A helical valine, flanked by leucines and lying between a pair of aspartates and an arginine, marked the site on the bacterial FAD assembly factor SdhE against which an antibody Fv was modelled. All structures and binding outcomes described here were computed, not measured.

Target sequence: MATYDRPGGVEDPLAEQRKRLRFRSWHRGTKEINHLLGTFADDWIERLDAGQLARYEALLENSDPDLYDWITARAPPPSEFDDLLVLMRSVQGKPVTT

Starting design: VH: QVQLQESGPGLVKPSETLSLTCTVSGGSISGKFFLWGWIRQPPGKGLEWIGSIYLNTIIGYNPSLKSRVTISVDTSKNQFSLKMNSMTAADTAVYYCARQLILLDSPGPAKPIVAFDYWGQGTLVTVSS VL: QSALTQPPSVSGAPGQRVAISCTGSSANIGGGYSVHWYQQLPRTAPKLLIYGNSKRPSGVPDRFSGSQSGTSASLVITGLQPEDEADYFCQSNDGSILSTVFGTGTKVTVL

Predicted structure:
Amino acid sequence: MATYDRPGGVEDPLAEQRKRLRFRSWHRGTKEINHLLGTFADDWIERLDAGQLARYEALLENSDPDLYDWITARAPPPSEFDDLLVLMRSVQGKPVTT
Amino acid sequence: QVQLQESGPGLVKPSETLSLTCTVSGGSISGKFFLWGWIRQPPGKGLEWIGSIYLNTIIGYNPSLKSRVTISVDTSKNQFSLKMNSMTAADTAVYYCARQLILLDSPGPAKPIVAFDYWGQGTLVTVSS
Amino acid sequence: QSALTQPPSVSGAPGQRVAISCTGSSANIGGGYSVHWYQQLPRTAPKLLIYGNSKRPSGVPDRFSGSQSGTSASLVITGLQPEDEADYFCQSNDGSILSTVFGTGTKVTVL
């Protein structure tokens, strides 16, 4: 996974939140949900803007069964998480060319 | 090659519901890297996004139209549909369906690319008594 | 949802350069959402011309180029040809990859 570095040594005011949320994404309850959330966070936590980070933090307050169903496309998420769930579902597979 | 084709009535009476279907061929509607959208264009005017659907469960709507629009998918027929309630003369337009391709390989902090790469030919819908 | 602002028309003689601006806000272009451009020939569906600010799909001539800076984007046509006479629309996302906004459209006239 490619990591994003902030240009020119500019401090990120959200750095502690990103670090905390990345840790929380890997440390849930089951290996399955840890993998789904953790791999997403590894790819995207540095790319989310402030509003998305706040909504991701709220998303992580939901139960593991709900998160599993939303990420695996078995149920629609609450609408405030729609954009995050498109990203999470898309990350689980790579785009097919053609 | 992916192709999209709109179908539905060309004439709708005021206050009635428009119902359009887009049939997708040459590719699956269920792919993880696509959204499926509806766009309209009033005669002589610009393009207006109506809404888009992703994996049959996540839908974005134009806020100005959201209260009267429903988008749905029938994966068994490889189709997606638009319903728009309470039609008025102002809703007269060419209606397009289109696919949006999601490309995740964006450099740095940029958001993913989401672009309309295939369009149907469009269908004129006239709202008149 | 506000449209992205484009000039209503631009014109040029064959062989000339024309540029079309697309102006948005911090919620769309300025928020890191790429700009895409569509060409619409008379009585036809739009066709993707430029995506990801500056990338050309296969089959689009290199005389079409795109760029983005700040909250604005630009489509440039060099070596203008009669078949380039069409409407051109920019498009981006507005606050979310689920939310689309189009520009107001620009008619290019070849003199």

Antibody residues are labelled HC (heavy chain) or LC (light chain) and numbered sequentially along each chain; unlabelled residues belong to SdhE. Each mutant was compared with the working design, the best so far, which stayed unchanged unless substitutions were retained.

The first mutant had glutamate in place of HC Tyr54, a CDR-H2 residue that packed against Val86 and Arg89 and hydrogen-bonded to Ser90. Predicted binding was essentially unchanged. The glutamate kept the Val86 contact and formed a salt bridge with Arg89, which may have offset the lost hydrogen bond.

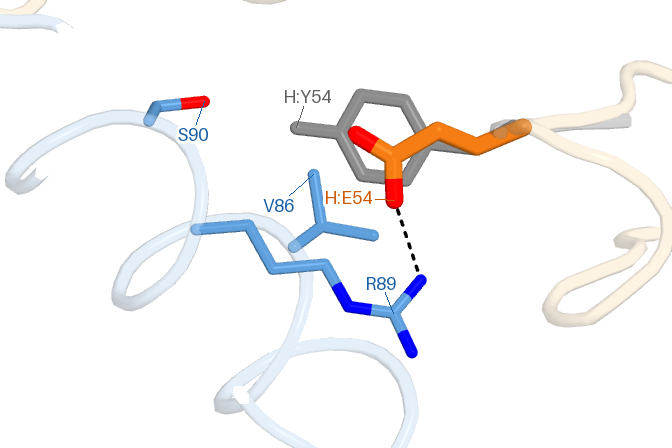
Glutamate in place of HC Tyr54 near Val86, Arg89 and Ser90, with the old side chain gray, the new one orange and target residues blue. These views use one predicted model apiece and draw its polar contacts as dashes; the text counts only contacts that most of the models share.

Lysines were introduced in place of HC Ile102 and HC Gly108 in CDR-H3, which grazed Val86 and Ser90, and Tyr4 and Arg47, respectively. The result was a predicted loss. No reliable pose emerged; positive charge may have been unwelcome beside Val86 or Arg47.

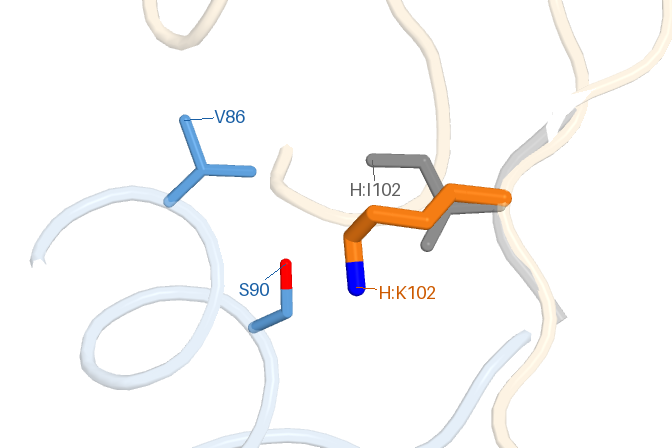
Lysine in place of HC Ile102 near Val86 and Ser90, overlaid on the earlier pose.

Lysine in place of HC Tyr54 was paired with methionine in place of HC Ile58, which lay against Pro77, Asp82, Leu85, Val86 and Arg89. The pair was predicted to impair binding. The mutant could not be placed confidently, and repulsion between the lysine and Arg89 was one possible cause.

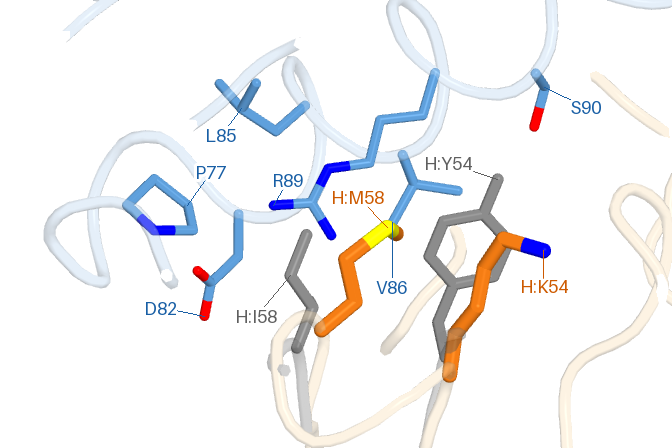
HC Lys54 and HC Met58 near Asp82, Val86 and Arg89, overlaid on the earlier pose.

Threonine in place of HC Tyr54 altered the side chain facing Val86, Arg89 and Ser90. A predicted loss followed, with the pose uncertain. Threonine was perhaps too short to engage Arg89 as tyrosine and glutamate had.

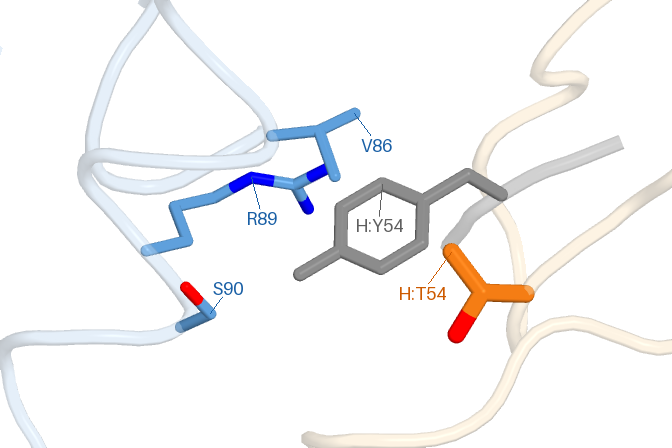
Threonine in place of HC Tyr54 near Val86, Arg89 and Ser90.

The next mutant combined leucine in place of HC Ile59, which only brushed Asp82, with alanine in place of LC Leu98, which packed against Asp82 and Val86 from CDR-L3. It showed a predicted loss. No dependable pose was found, possibly because alanine covered less of Val86.

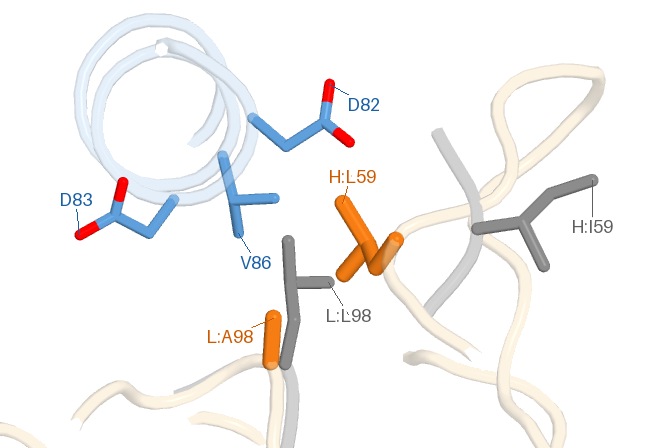
HC Leu59 and LC Ala98 near Asp82, Asp83 and Val86, overlaid on the earlier pose.

Tyrosine in place of HC Ile58, beside Pro77 and the Val86 helix, accompanied aspartate in place of LC Ile97, which contacted Asp83, Val86 and Leu87. These substitutions were predicted to impair binding. The pose was unresolved; the ring may have been too bulky, or the carboxylate repelled by Asp83.

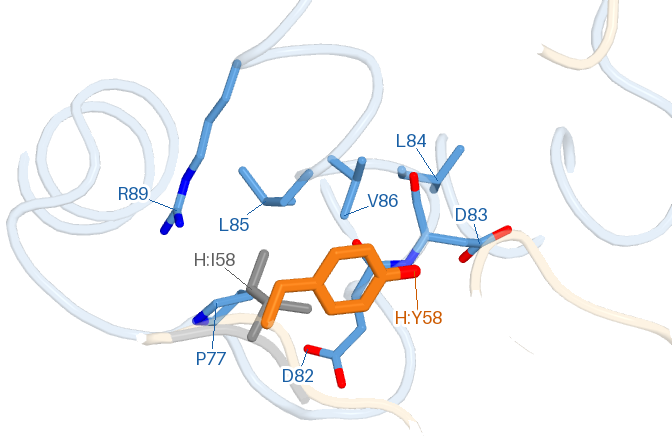
Tyrosine in place of HC Ile58 near Pro77, Asp82 and Val86, overlaid on the earlier pose.

In CDR-H3, glycine was put in place of HC Pro107, which had no steady contact, and leucine in place of HC Pro112, which rested on Trp44 and Leu87. The predicted gain was large, and both were retained. The leucine packed against Val86 and Leu87, the HC Gly108 backbone hydrogen-bonded to Arg47, and HC Ala110 reached Leu87, although CDR-H2 lost some contact with Leu85 and Arg89. Better nonpolar packing and a loop freer to settle may both have contributed.

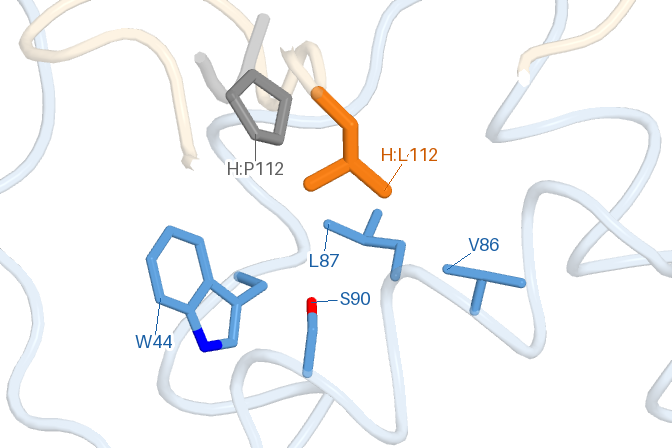
Leucine in place of HC Pro112 near Trp44, Val86 and Leu87.

Phenylalanine in place of HC Tyr54, still against Val86 and Arg89, was combined with arginine in place of HC Ile58, now touching Pro77 and Asp82. This brought a large predicted loss. Without a credible pose, the missing hydroxyl could not be distinguished from the added charge as the cause.

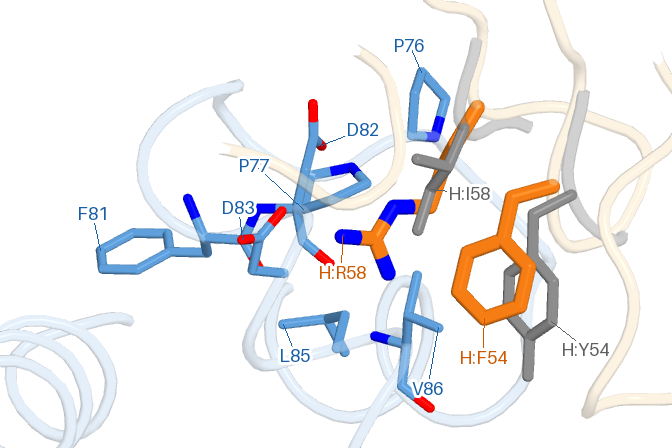
HC Phe54 and HC Arg58 near Pro77, Asp82 and Val86, overlaid on the earlier pose.

Aspartate in place of HC Ser106, which lightly touched Arg47, was tested with proline in place of HC Leu112, which covered Val86 and Leu87. The combination was predicted to impair binding severely. The pose shifted, neither new residue held a steady contact, and HC Ala110 left Leu87. This was consistent with an anchoring role for the leucine, though the aspartate may have shared responsibility.

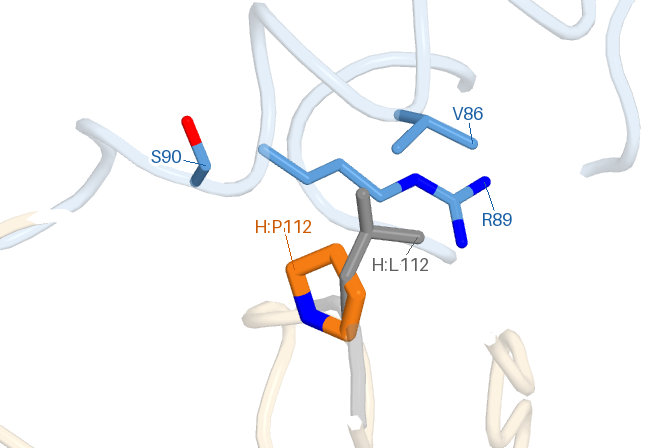
Proline in place of HC Leu112 near Val86, Arg89 and Ser90, with the earlier binder overlaid on the new pose.

Another mutant carried glutamine in place of HC Leu55, which packed against Ala73 and Arg89, and proline in place of HC Asp105, whose backbone hydrogen-bonded to Arg47. It gave a predicted gain and became the working design. The glutamine hydrogen-bonded to Arg89, the proline preserved the backbone bond, and HC Leu104 picked up Val91 while HC Ala110 lost Leu87. A polar partner for Arg89, a stiffer loop, or both could have helped.

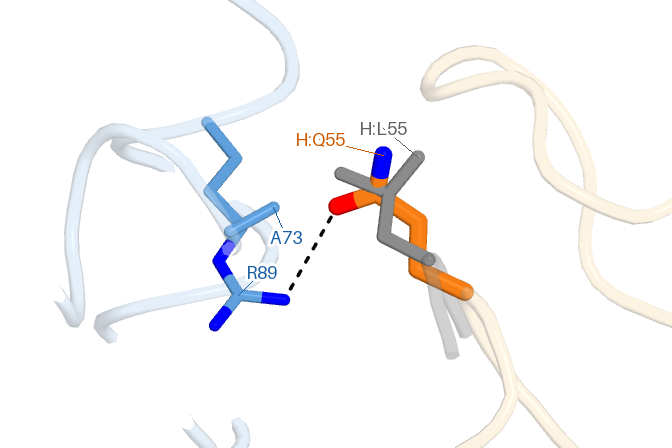
Glutamine in place of HC Leu55 near Ala73 and Arg89.

Valine in place of HC Ile102, marginally in contact with Val86 and Ser90, was joined by lysine in place of LC Leu98, which lay on Asp82, Asp83 and Val86. A large predicted loss resulted, and no pose could be trusted. Despite the nearby aspartates, lysine may have been a poor cover for Val86.

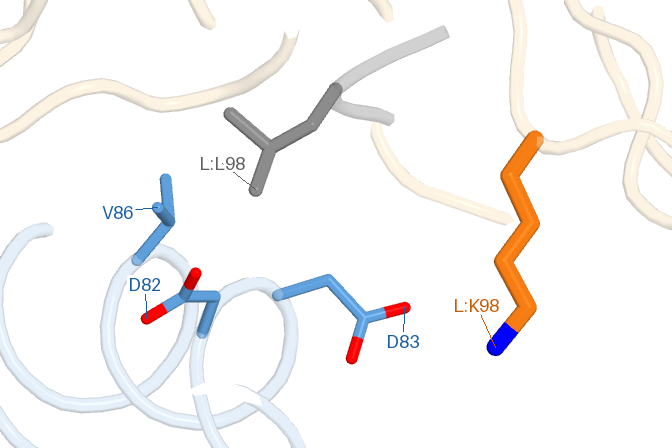
Lysine in place of LC Leu98 near Asp82, Asp83 and Val86, overlaid on the earlier pose.

Isoleucine was placed at HC Gly108, whose backbone hydrogen-bonded to Arg47. Predicted binding stayed about level. New packing against Tyr4 and Arg47 apparently balanced the loss of that bond and of one between the HC Ala110 backbone and Gln52.

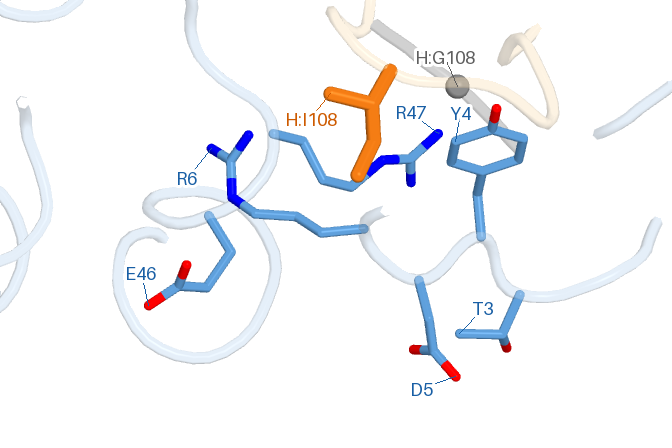
Isoleucine in place of HC Gly108 near Tyr4 and Arg47.

Arginine in place of HC Ile58, then contacting Pro77, Asp82 and Val86, was paired with leucine in place of HC Pro109, which touched Tyr4. The predicted loss was large. The antibody adopted a different pose, with the arginine hydrogen-bonded to the Val91 and Gln92 backbone and the leucine against Glu80 and Asp83. The original arrangement may not have accommodated the long, charged side chain.

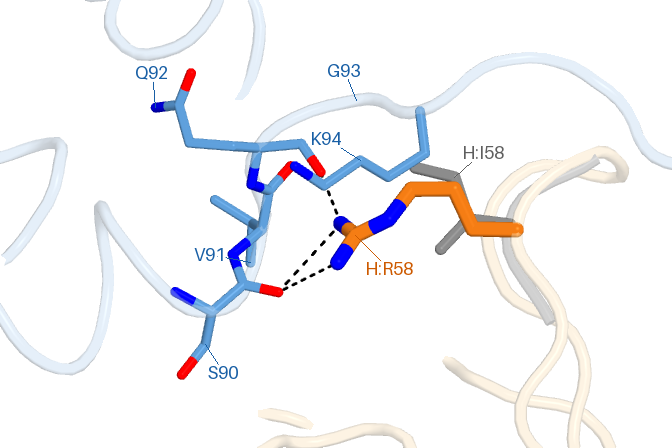
Arginine in place of HC Ile58 near Val91, Gln92 and Gly93, with the earlier binder overlaid on the new pose.

In CDR-H1, glutamine was introduced in place of HC Phe33, which scarcely reached Ser90. This substitution was predicted to improve binding and was retained. The glutamine packed against Val96 in the C-terminal tail, perhaps because a slimmer, flexible side chain let the tail approach.

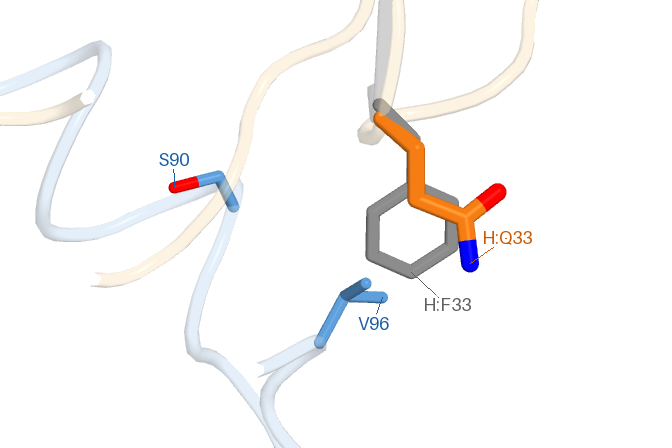
Glutamine in place of HC Phe33 near Ser90 and Val96.

Tyrosine in place of HC Leu112, on Val86 and Leu87, was combined with glycine in place of LC Ser96, which hydrogen-bonded to Asp83. The mutant showed a large predicted loss. The tyrosine kept Leu87 but not Val86, and glycine lacked the hydroxyl for Asp83; either could have been responsible.

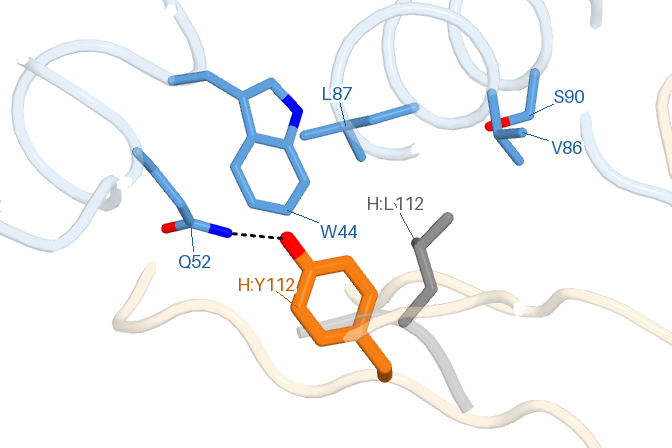
Tyrosine in place of HC Leu112 near Trp44, Val86 and Leu87.

The best design overall carried HC Gln33, Gln55, Pro105, Gly107 and Leu112, with a large predicted gain over the start and a confidently modelled interface.

Final design: VH: QVQLQESGPGLVKPSETLSLTCTVSGGSISGKQFLWGWIRQPPGKGLEWIGSIYQNTIIGYNPSLKSRVTISVDTSKNQFSLKMNSMTAADTAVYYCARQLILLPSGGPAKLIVAFDYWGQGTLVTVSS VL: QSALTQPPSVSGAPGQRVAISCTGSSANIGGGYSVHWYQQLPRTAPKLLIYGNSKRPSGVPDRFSGSQSGTSASLVITGLQPEDEADYFCQSNDGSILSTVFGTGTKVTVL

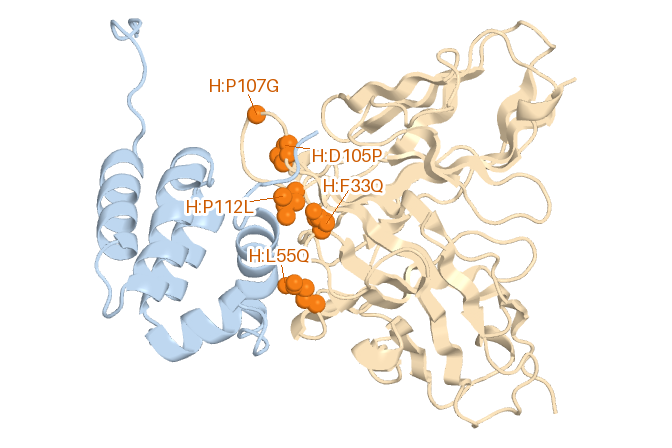
The final complex, with SdhE pale blue, the antibody pale orange and side chains differing from the start as orange spheres.

The predictions favored aliphatic cover for Val86 and its neighbors, supplied by HC Ile58, HC Leu112, LC Ile97 and LC Leu98. Beside Arg89, HC position 54 accepted tyrosine or glutamate, whose side chains were long and ended in polar groups. HC Gln55 also suited this edge, although in the final model it packed against Ala73 while HC Thr57 hydrogen-bonded to Arg89. Arg47 was held by the CDR-H3 backbone, Asp49 by a salt bridge from HC Lys111, and Asp83 by LC Ser96. HC Gln33, the only gain traced to a single substitution, joined HC Leu103 and HC Leu104 in engaging the tail.

The predictions disfavored threonine at HC position 54. They also argued against charging, shrinking or enlarging the aliphatic residues around Val86, though that evidence came from paired substitutions.